# Shaping a nanobody against a RelE/ParE family toxin

The surface this nanobody covers is mostly helical and joins two stretches of the target, a type II toxin-antitoxin system RelE/ParE family toxin from Prevotellaceae. The N-terminal stretch offers aromatic and acidic side chains, while the C-terminal one mixes hydrophobic and basic ones.

Target: MELRWLPFASEQLRADMQYVVDNFGEITAKKSLRRILDKVNELRKNPDIGIWDKKFSSDGIKVRHLNIGPNMVFYLIDRYEVVVIAVMHCKQSSYVINRAIRYALKNFFES

Starting nanobody: QVQLVESGGGLVQPGRSLRLSCAASGYNKPLYYMAWYRQAPGKQRELVASITLGGSTEYADSVKGRFTISRDNGKNTVYLQMNSLKPEDTAVYYCNVNYTRYWGQGTQVTVSS

Predicted complex (target, then binder):
């Protein structure tokens, strides 16, 4: 399957990695980024490996996420592609996470 | 370093206005989503207003018609114009960008006679 990142999700990843650089150093950030990119790339062959997010899924759109260290990578499966829609940190409140995923879905449908 | 700095809070009487600012530094990329949240003691942080890069806005029902969110993309700054302030608007106001884990220190707004 093709793999695509929404620009919003890419910028979230960049900000999370900048946080890791600032607080834990560049070597740790590079390792974290590599781990995330490698796991997300697995979705090209195995798009169903993520945890199913029932509350964000709707008719014709399945939302799943990967847990990669402290990062949650949310994606959806469209007929021909996997689209990464958001990257969240597990320590963010469920209120903020839920709103972020709903915004990301709106962003996907408007693109 | 990425930083968010809120300012413009204060103690005001009901019916008065305040203008909050939040500057996002350390970002060289588009800020797709900017928002104001507030948190009163003992309550969950709640969305007050949001604005997208394209200019679309959302407001909490309790502030519609009284508050206006705006942004200056050249300065990576988001504003909240708060008119007709009420005691129930008393809270610490925080900004957030792109739903990241970065939060500022907040700015206190107190509306009291």
């Amino acid at each position: 399957m093709e793999l695509r990142w929404l620009p919003f999700a890419s910028e979230q990843l960049r900000a999370d990695m900048q946080y890791v650089v600032d607080n834990f150093g560049e070597i740790t950030a590079k390792k974290s980024l590599r781990r995330i990119l490698d796991k997300v790339n697995e979705l090209r062959k195995n798009p169903d490996i993520g945890i199913w997010d029932k509350k964000f899924s709707s008719d014709g759109i399945k939302v799943r996420h990967l847990n990669i260290g402290p990062n949650m990578v949310f994606y959806l499966i469209d007929r021909y592609e996997v689209v990464v829609i958001a990257v969240m940190h597990c320590k963010q409140s469920s209120y903020v996470i839920n709103r972020a995923i709903r915004y990301a879905l709106k962003n996907f449908f408007e693109s | 370093q990425v930083q968010l700095v809120e300012s413009g809070g204060g103690l005001v009487q009901p019916g008065r206005s305040l203008r909050l600012s939040c500057a996002a530094s350390g970002y060289n990329k588009p800020l797709y989503y900017m928002a104001w949240y507030r948190q009163a003691p003992g309550k969950q942080r709640e969305l007050v207003a949001s604005i997208t890069l394209g200019g679309s806005t959302e407001y909490a029902d309790s502030v519609k018609g009284r508050f206006t969110i705006s942004r200056d993309n050249g300065k990576n700054t988001v504003y909240l114009q708060m008119n007709s302030l009420k005691p129930e608007d008393t809270a610490v106001y925080y900004c957030n960008v792109n739903y990241t884990r970065y939060w500022g220190q907040g700015t206190q707004v107190t509306v009291s006679s």

All structures here are predictions, and every statement about binding is inferred from them without measurement. Each mutant is compared with the template, the best design so far. Numbering is sequential along each chain, and residues belong to the nanobody unless marked as the target's.

## Glutamine in place of Tyr99, arginine in place of Tyr102

This CDR3 mutant ranks worse and cannot be placed reliably. Tyr99 had nestled among target Phe8, Met88, Arg99, Ala100 and Tyr103, and Tyr102 against target Ala15 and Tyr19. Flexible polar side chains probably replace that ring packing poorly.

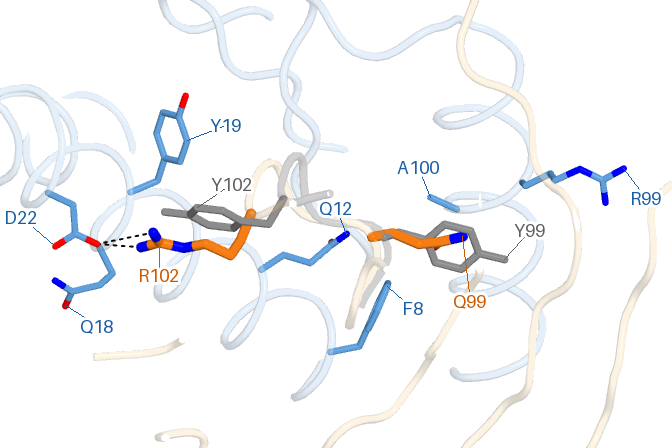
Gln99 and Arg102 near target Phe8 and Tyr19, with old side chains gray, new ones orange and target residues blue. The close-ups each come from a single predicted structure, whose polar contacts are dashed; only those that persist from model to model count as bonds in the text.

## Arginine in place of Tyr33, asparagine in place of Thr100

Predicted affinity falls sharply, and no dependable pose emerges. In the template, CDR1's Tyr33 touches target Tyr103, while CDR3's Thr100 meets target Ala15 and makes a backbone hydrogen bond to target Gln92. Either change could be responsible.

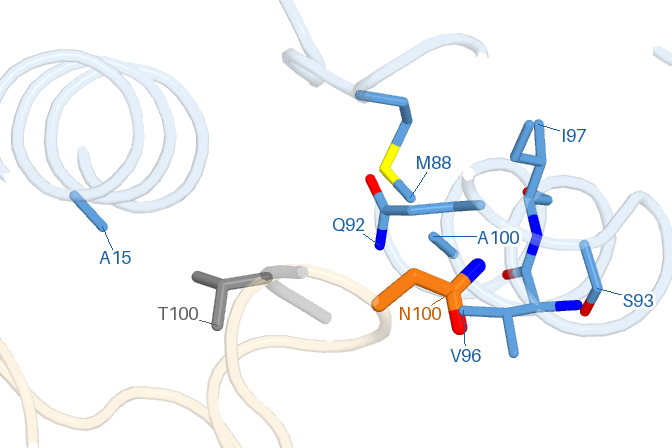
Asn100 overlaid on the template's pose, near target Ala15 and Gln92.

## Isoleucine in place of Tyr33, lysine in place of Thr100

By the model, this mutant is far less likely to bind. Its placement is uncertain, so new contacts cannot be read. One possibility is that a long, charged lysine fits badly where the compact threonine sat.

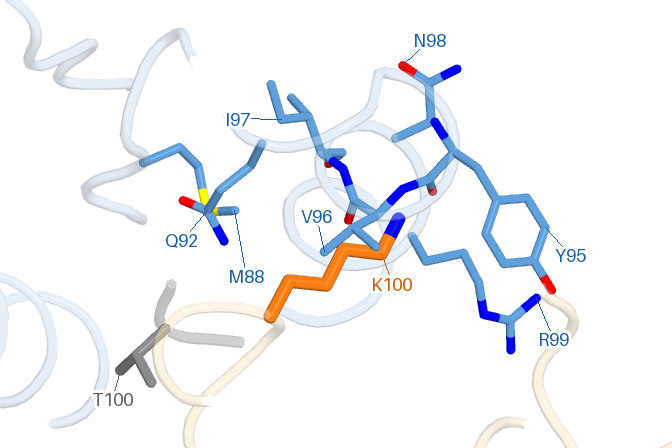
Lys100 overlaid on the template's pose, near target Gln92 and Val96.

## Glutamate in place of Lys29, isoleucine in place of Arg101

The modelled interface deteriorates greatly, leaving no trustworthy pose. CDR1's Lys29 had touched target Glu11, which a glutamate might repel. In CDR3, isoleucine cannot reproduce Arg101's hydrogen bond to target His89, though that bond may matter little.

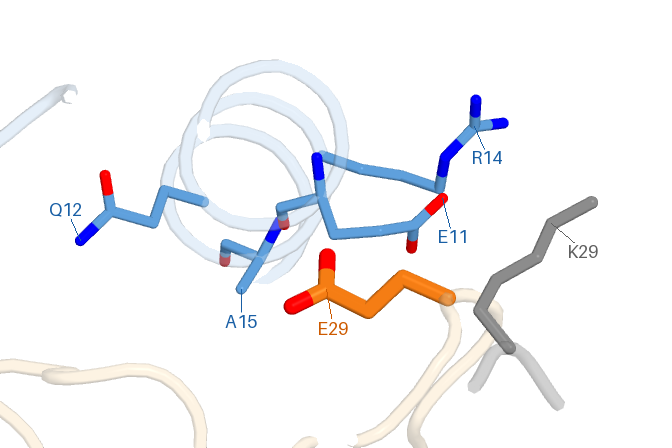
Glu29 overlaid on the template's pose, near target Glu11 and Arg14.

## Arginine in place of Lys29, phenylalanine in place of Tyr99

Predicted affinity rises sharply, and this mutant becomes the template. Arg29 forms a salt bridge with target Glu11 that lysine lacked. Phe99 keeps the tyrosine's contacts and adds target Val96, suggesting that this largely hydrophobic patch suits a ring without a hydroxyl. Tyr33 and Tyr102 also gain hydrogen bonds, to target Arg99 and Asp22 respectively.

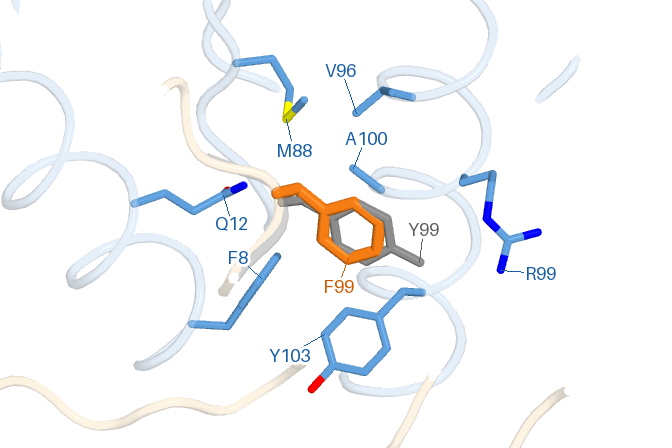
Phenylalanine in place of Tyr99, among target Phe8, Met88 and Val96.

## Threonine in place of Ser50, lysine in place of Arg101

These changes are predicted to be harmful, and the nanobody docks differently. CDR2's position 50 loses its faint contact with target Arg99. Lys101 meets target Glu110, whereas arginine lay against target Tyr19, His89 and Gln92, so conserving charge does not guarantee the same pose.

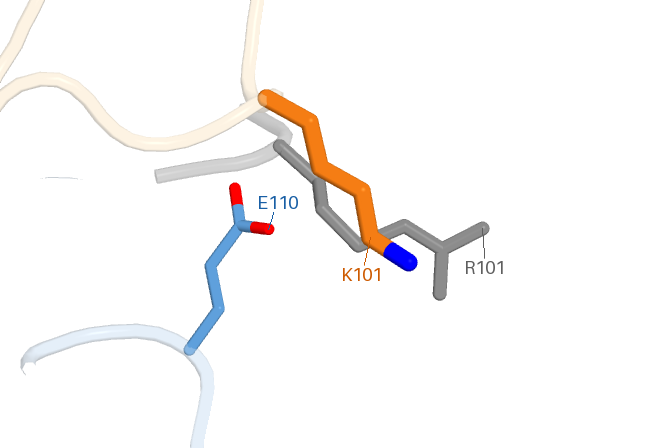
Lysine in place of Arg101 near target Glu110, with the template overlaid on the new pose.

## Valine in place of Arg29, leucine in place of Tyr32

This CDR1 mutant ranks far worse. Val29 still touches target Glu11 but cannot form a salt bridge, and Leu32 keeps target Phe8 while losing target Pro7 and Glu11. Lost charge pairing and thinner packing may both contribute.

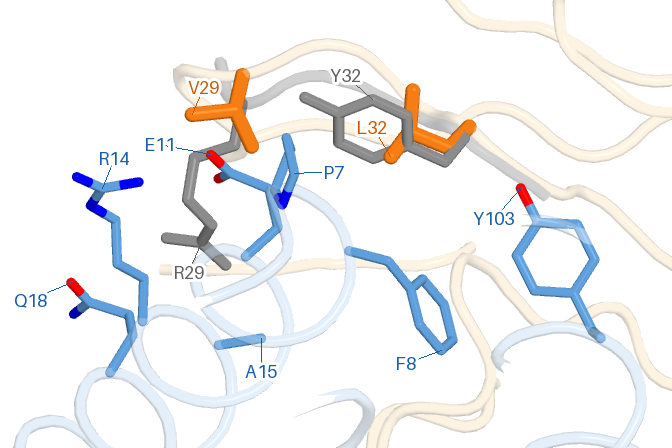
Val29 and Leu32 near target Pro7, Phe8 and Glu11.

## Phenylalanine in place of Tyr32, leucine in place of Arg101

The modelled interface improves, and both changes are carried forward. Phe32 trades contact with target Glu11 for packing and a backbone hydrogen bond with target Tyr103. Leu101 retains arginine's neighbors, target Tyr19, His89 and Gln92, without its hydrogen bond, suggesting that packing suffices there.

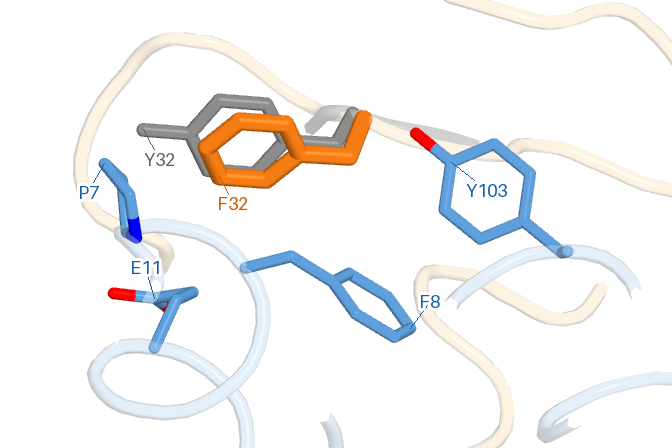
Phenylalanine in place of Tyr32, beside target Pro7, Phe8 and Tyr103.

## Tryptophan in place of Phe32, leucine in place of Glu58

Predicted affinity falls steeply. Trp32 keeps phenylalanine's contacts and adds target Glu11, but Leu58 in CDR2 gives up the salt bridge to target Arg99. Asn98 also loses its backbone hydrogen bond to target Gln12. These losses plausibly outweigh the extra packing.

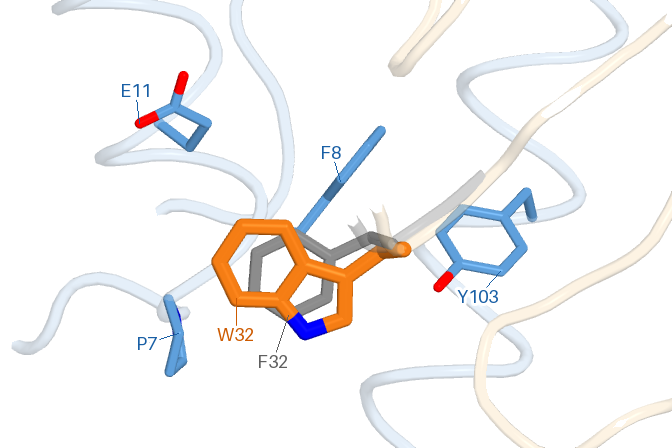
Tryptophan in place of Phe32, beside target Phe8, Glu11 and Tyr103.

## Asparagine in place of Phe32, isoleucine in place of Leu101

Binding becomes less likely, by the model. Asn32 leaves target Pro7 and Phe8 and only grazes target Tyr103. Ile101 touches the same residues as leucine, so lost packing at position 32 seems the likelier cause.

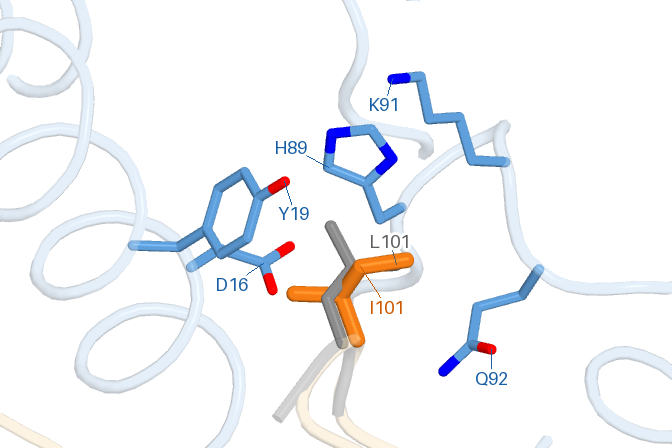
Isoleucine in place of Leu101, beside target Tyr19, His89 and Gln92.

## Isoleucine in place of Tyr33, aspartate in place of Ser50

This mutant ranks better and becomes the template. Asp50 forms a salt bridge with target Arg99, which serine only brushed, and Glu58 gains one with target Arg102. This charge pairing probably offsets the loss of packing on target Tyr103 at positions 33 and 99.

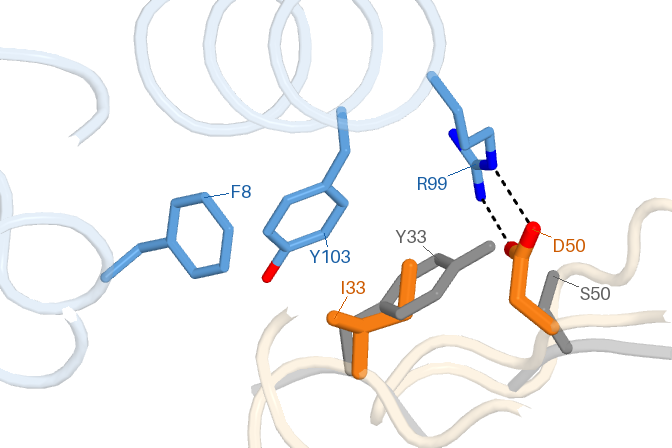
Ile33 and Asp50 with target Phe8, Arg99 and Tyr103.

## Leucine in place of Glu58, phenylalanine in place of Tyr59

This CDR2 pair is predicted to be very harmful, and the pose shifts. Leu58 rests against target Tyr95, Asn98 and Arg99 but forfeits glutamate's salt bridges, while Phe59 loses a marginal contact with target Tyr95. Hydrophobic packing appears a poor substitute for charge pairing here.

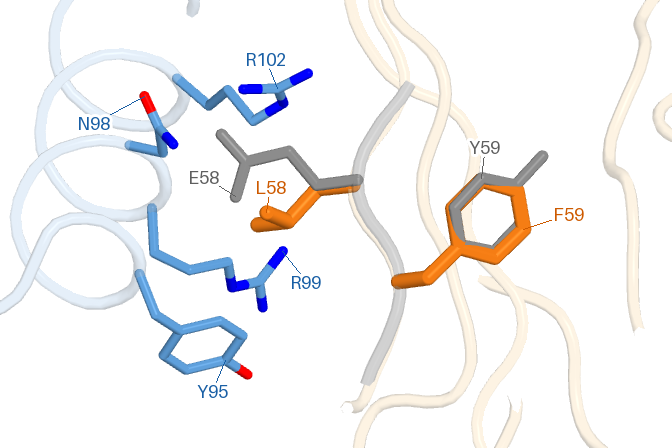
Leu58 and Phe59 near target Tyr95, Arg99 and Arg102, with the template overlaid on the new pose.

## Histidine in place of Asn28, aspartate in place of Phe32

Predicted affinity is about unchanged, so the template stays. In CDR1, His28 loses asparagine's hydrogen bonds to target Glu11. Asp32 leaves target Pro7 but still touches target Phe8 and hydrogen-bonds to target Tyr103, while Arg29 picks up target Pro7 and Glu11. Gains and losses may cancel.

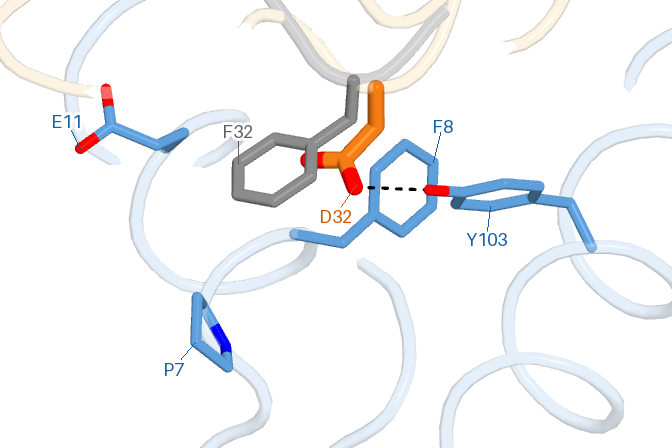
Aspartate in place of Phe32, near target Phe8 and Tyr103.

## Isoleucine in place of Phe99, asparagine in place of Leu101

The mutant ranks far worse, with no reliable placement. Phe99 had contacted target Met88, Val96, Arg99 and Ala100, and Leu101 had lain against target Asp16, Tyr19 and His89. Removing the ring while making position 101 polar probably undermines CDR3's packing.

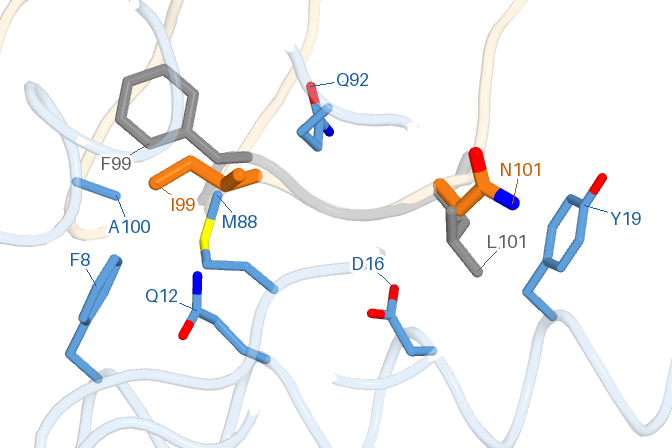
Ile99 and Asn101 overlaid on the template's pose, near target Tyr19 and Met88.

## Histidine in place of Ile33, phenylalanine in place of Thr52

The modelled interface deteriorates markedly. His33 loses isoleucine's light contacts, while Phe52 in CDR2 keeps target Tyr103 and adds target Arg99. These local differences explain little. The cost may lie in CDR1, where Gly26 and Asn28 lose hydrogen bonds to target Arg14 and Glu11, although Arg29 regains its salt bridge.

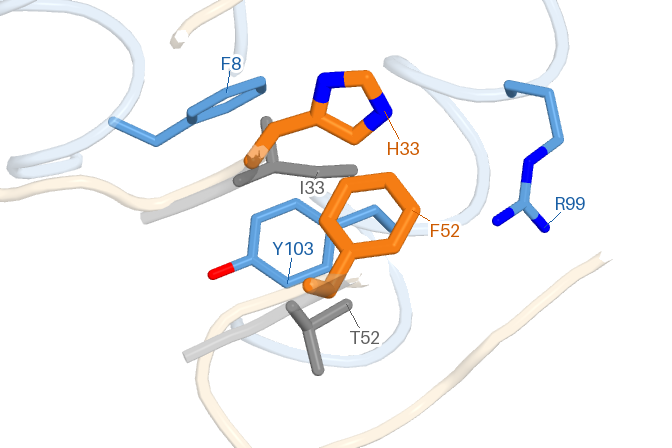
His33 and Phe52 with target Phe8, Arg99 and Tyr103.

## Tyrosine in place of Ile33, tryptophan in place of Tyr102

By the model, binding is much less likely. Tyr33 recovers contact with target Tyr103. Trp102 lies against target Ala15, Gln18 and Tyr19 but lacks tyrosine's hydrogen bonds to the target backbone and target Asp22. Those losses may contribute, as may the hydrogen bonds that Gly26 and Asn28 again give up.

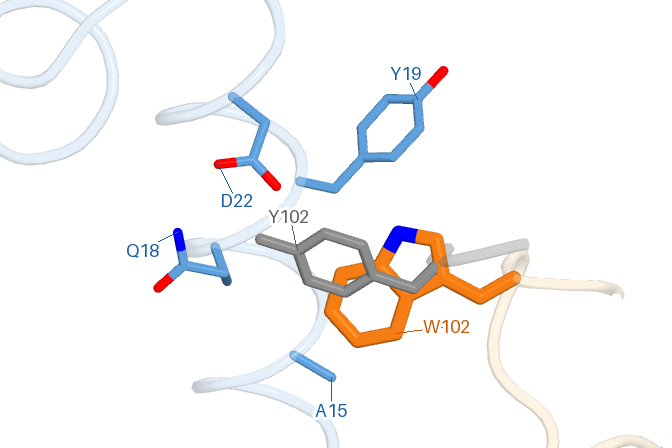
Tryptophan in place of Tyr102, near target Gln18, Tyr19 and Asp22.

## What this target wants from a binder

The best design carries Arg29, Phe32, Ile33, Asp50, Phe99 and Leu101. It ranks far better than the start, and its interface is predicted with confidence.

Final nanobody: QVQLVESGGGLVQPGRSLRLSCAASGYNRPLFIMAWYRQAPGKQRELVADITLGGSTEYADSVKGRFTISRDNGKNTVYLQMNSLKPEDTAVYYCNVNFTLYWGQGTQVTVSS

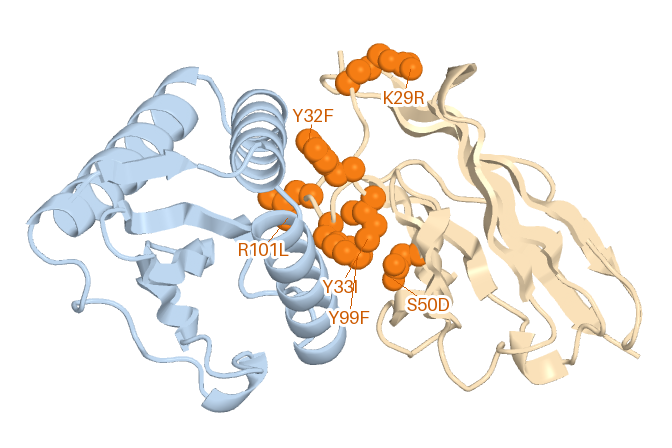
The final complex, with the target pale blue, the nanobody pale orange and changed side chains as orange spheres.

Because the changes came in pairs, individual preferences remain inferences. In CDR3, the predictions favor phenylalanine at 99 against target Met88 and Val96, compact threonine at 100, leucine at 101 against target Tyr19 and His89, and tyrosine at 102 bonding to target Asp22. In CDR2, they favor acidic side chains at 50 and 58, facing target Arg99 and Arg102.

CDR1 appears more adaptable. Position 32 does well when it reaches target Phe8 and Tyr103, as phenylalanine does, and target Glu11 can take a polar partner from either Asn28 or Arg29. Asn28 fills that role in the final design.

The predictions argue against leucine at 58, asparagine or lysine at 100, and removing the ring at 99. They also discourage adding bulky rings at 32, 52 or 102, since those mutants gain local packing but lose polar contacts and rank far worse.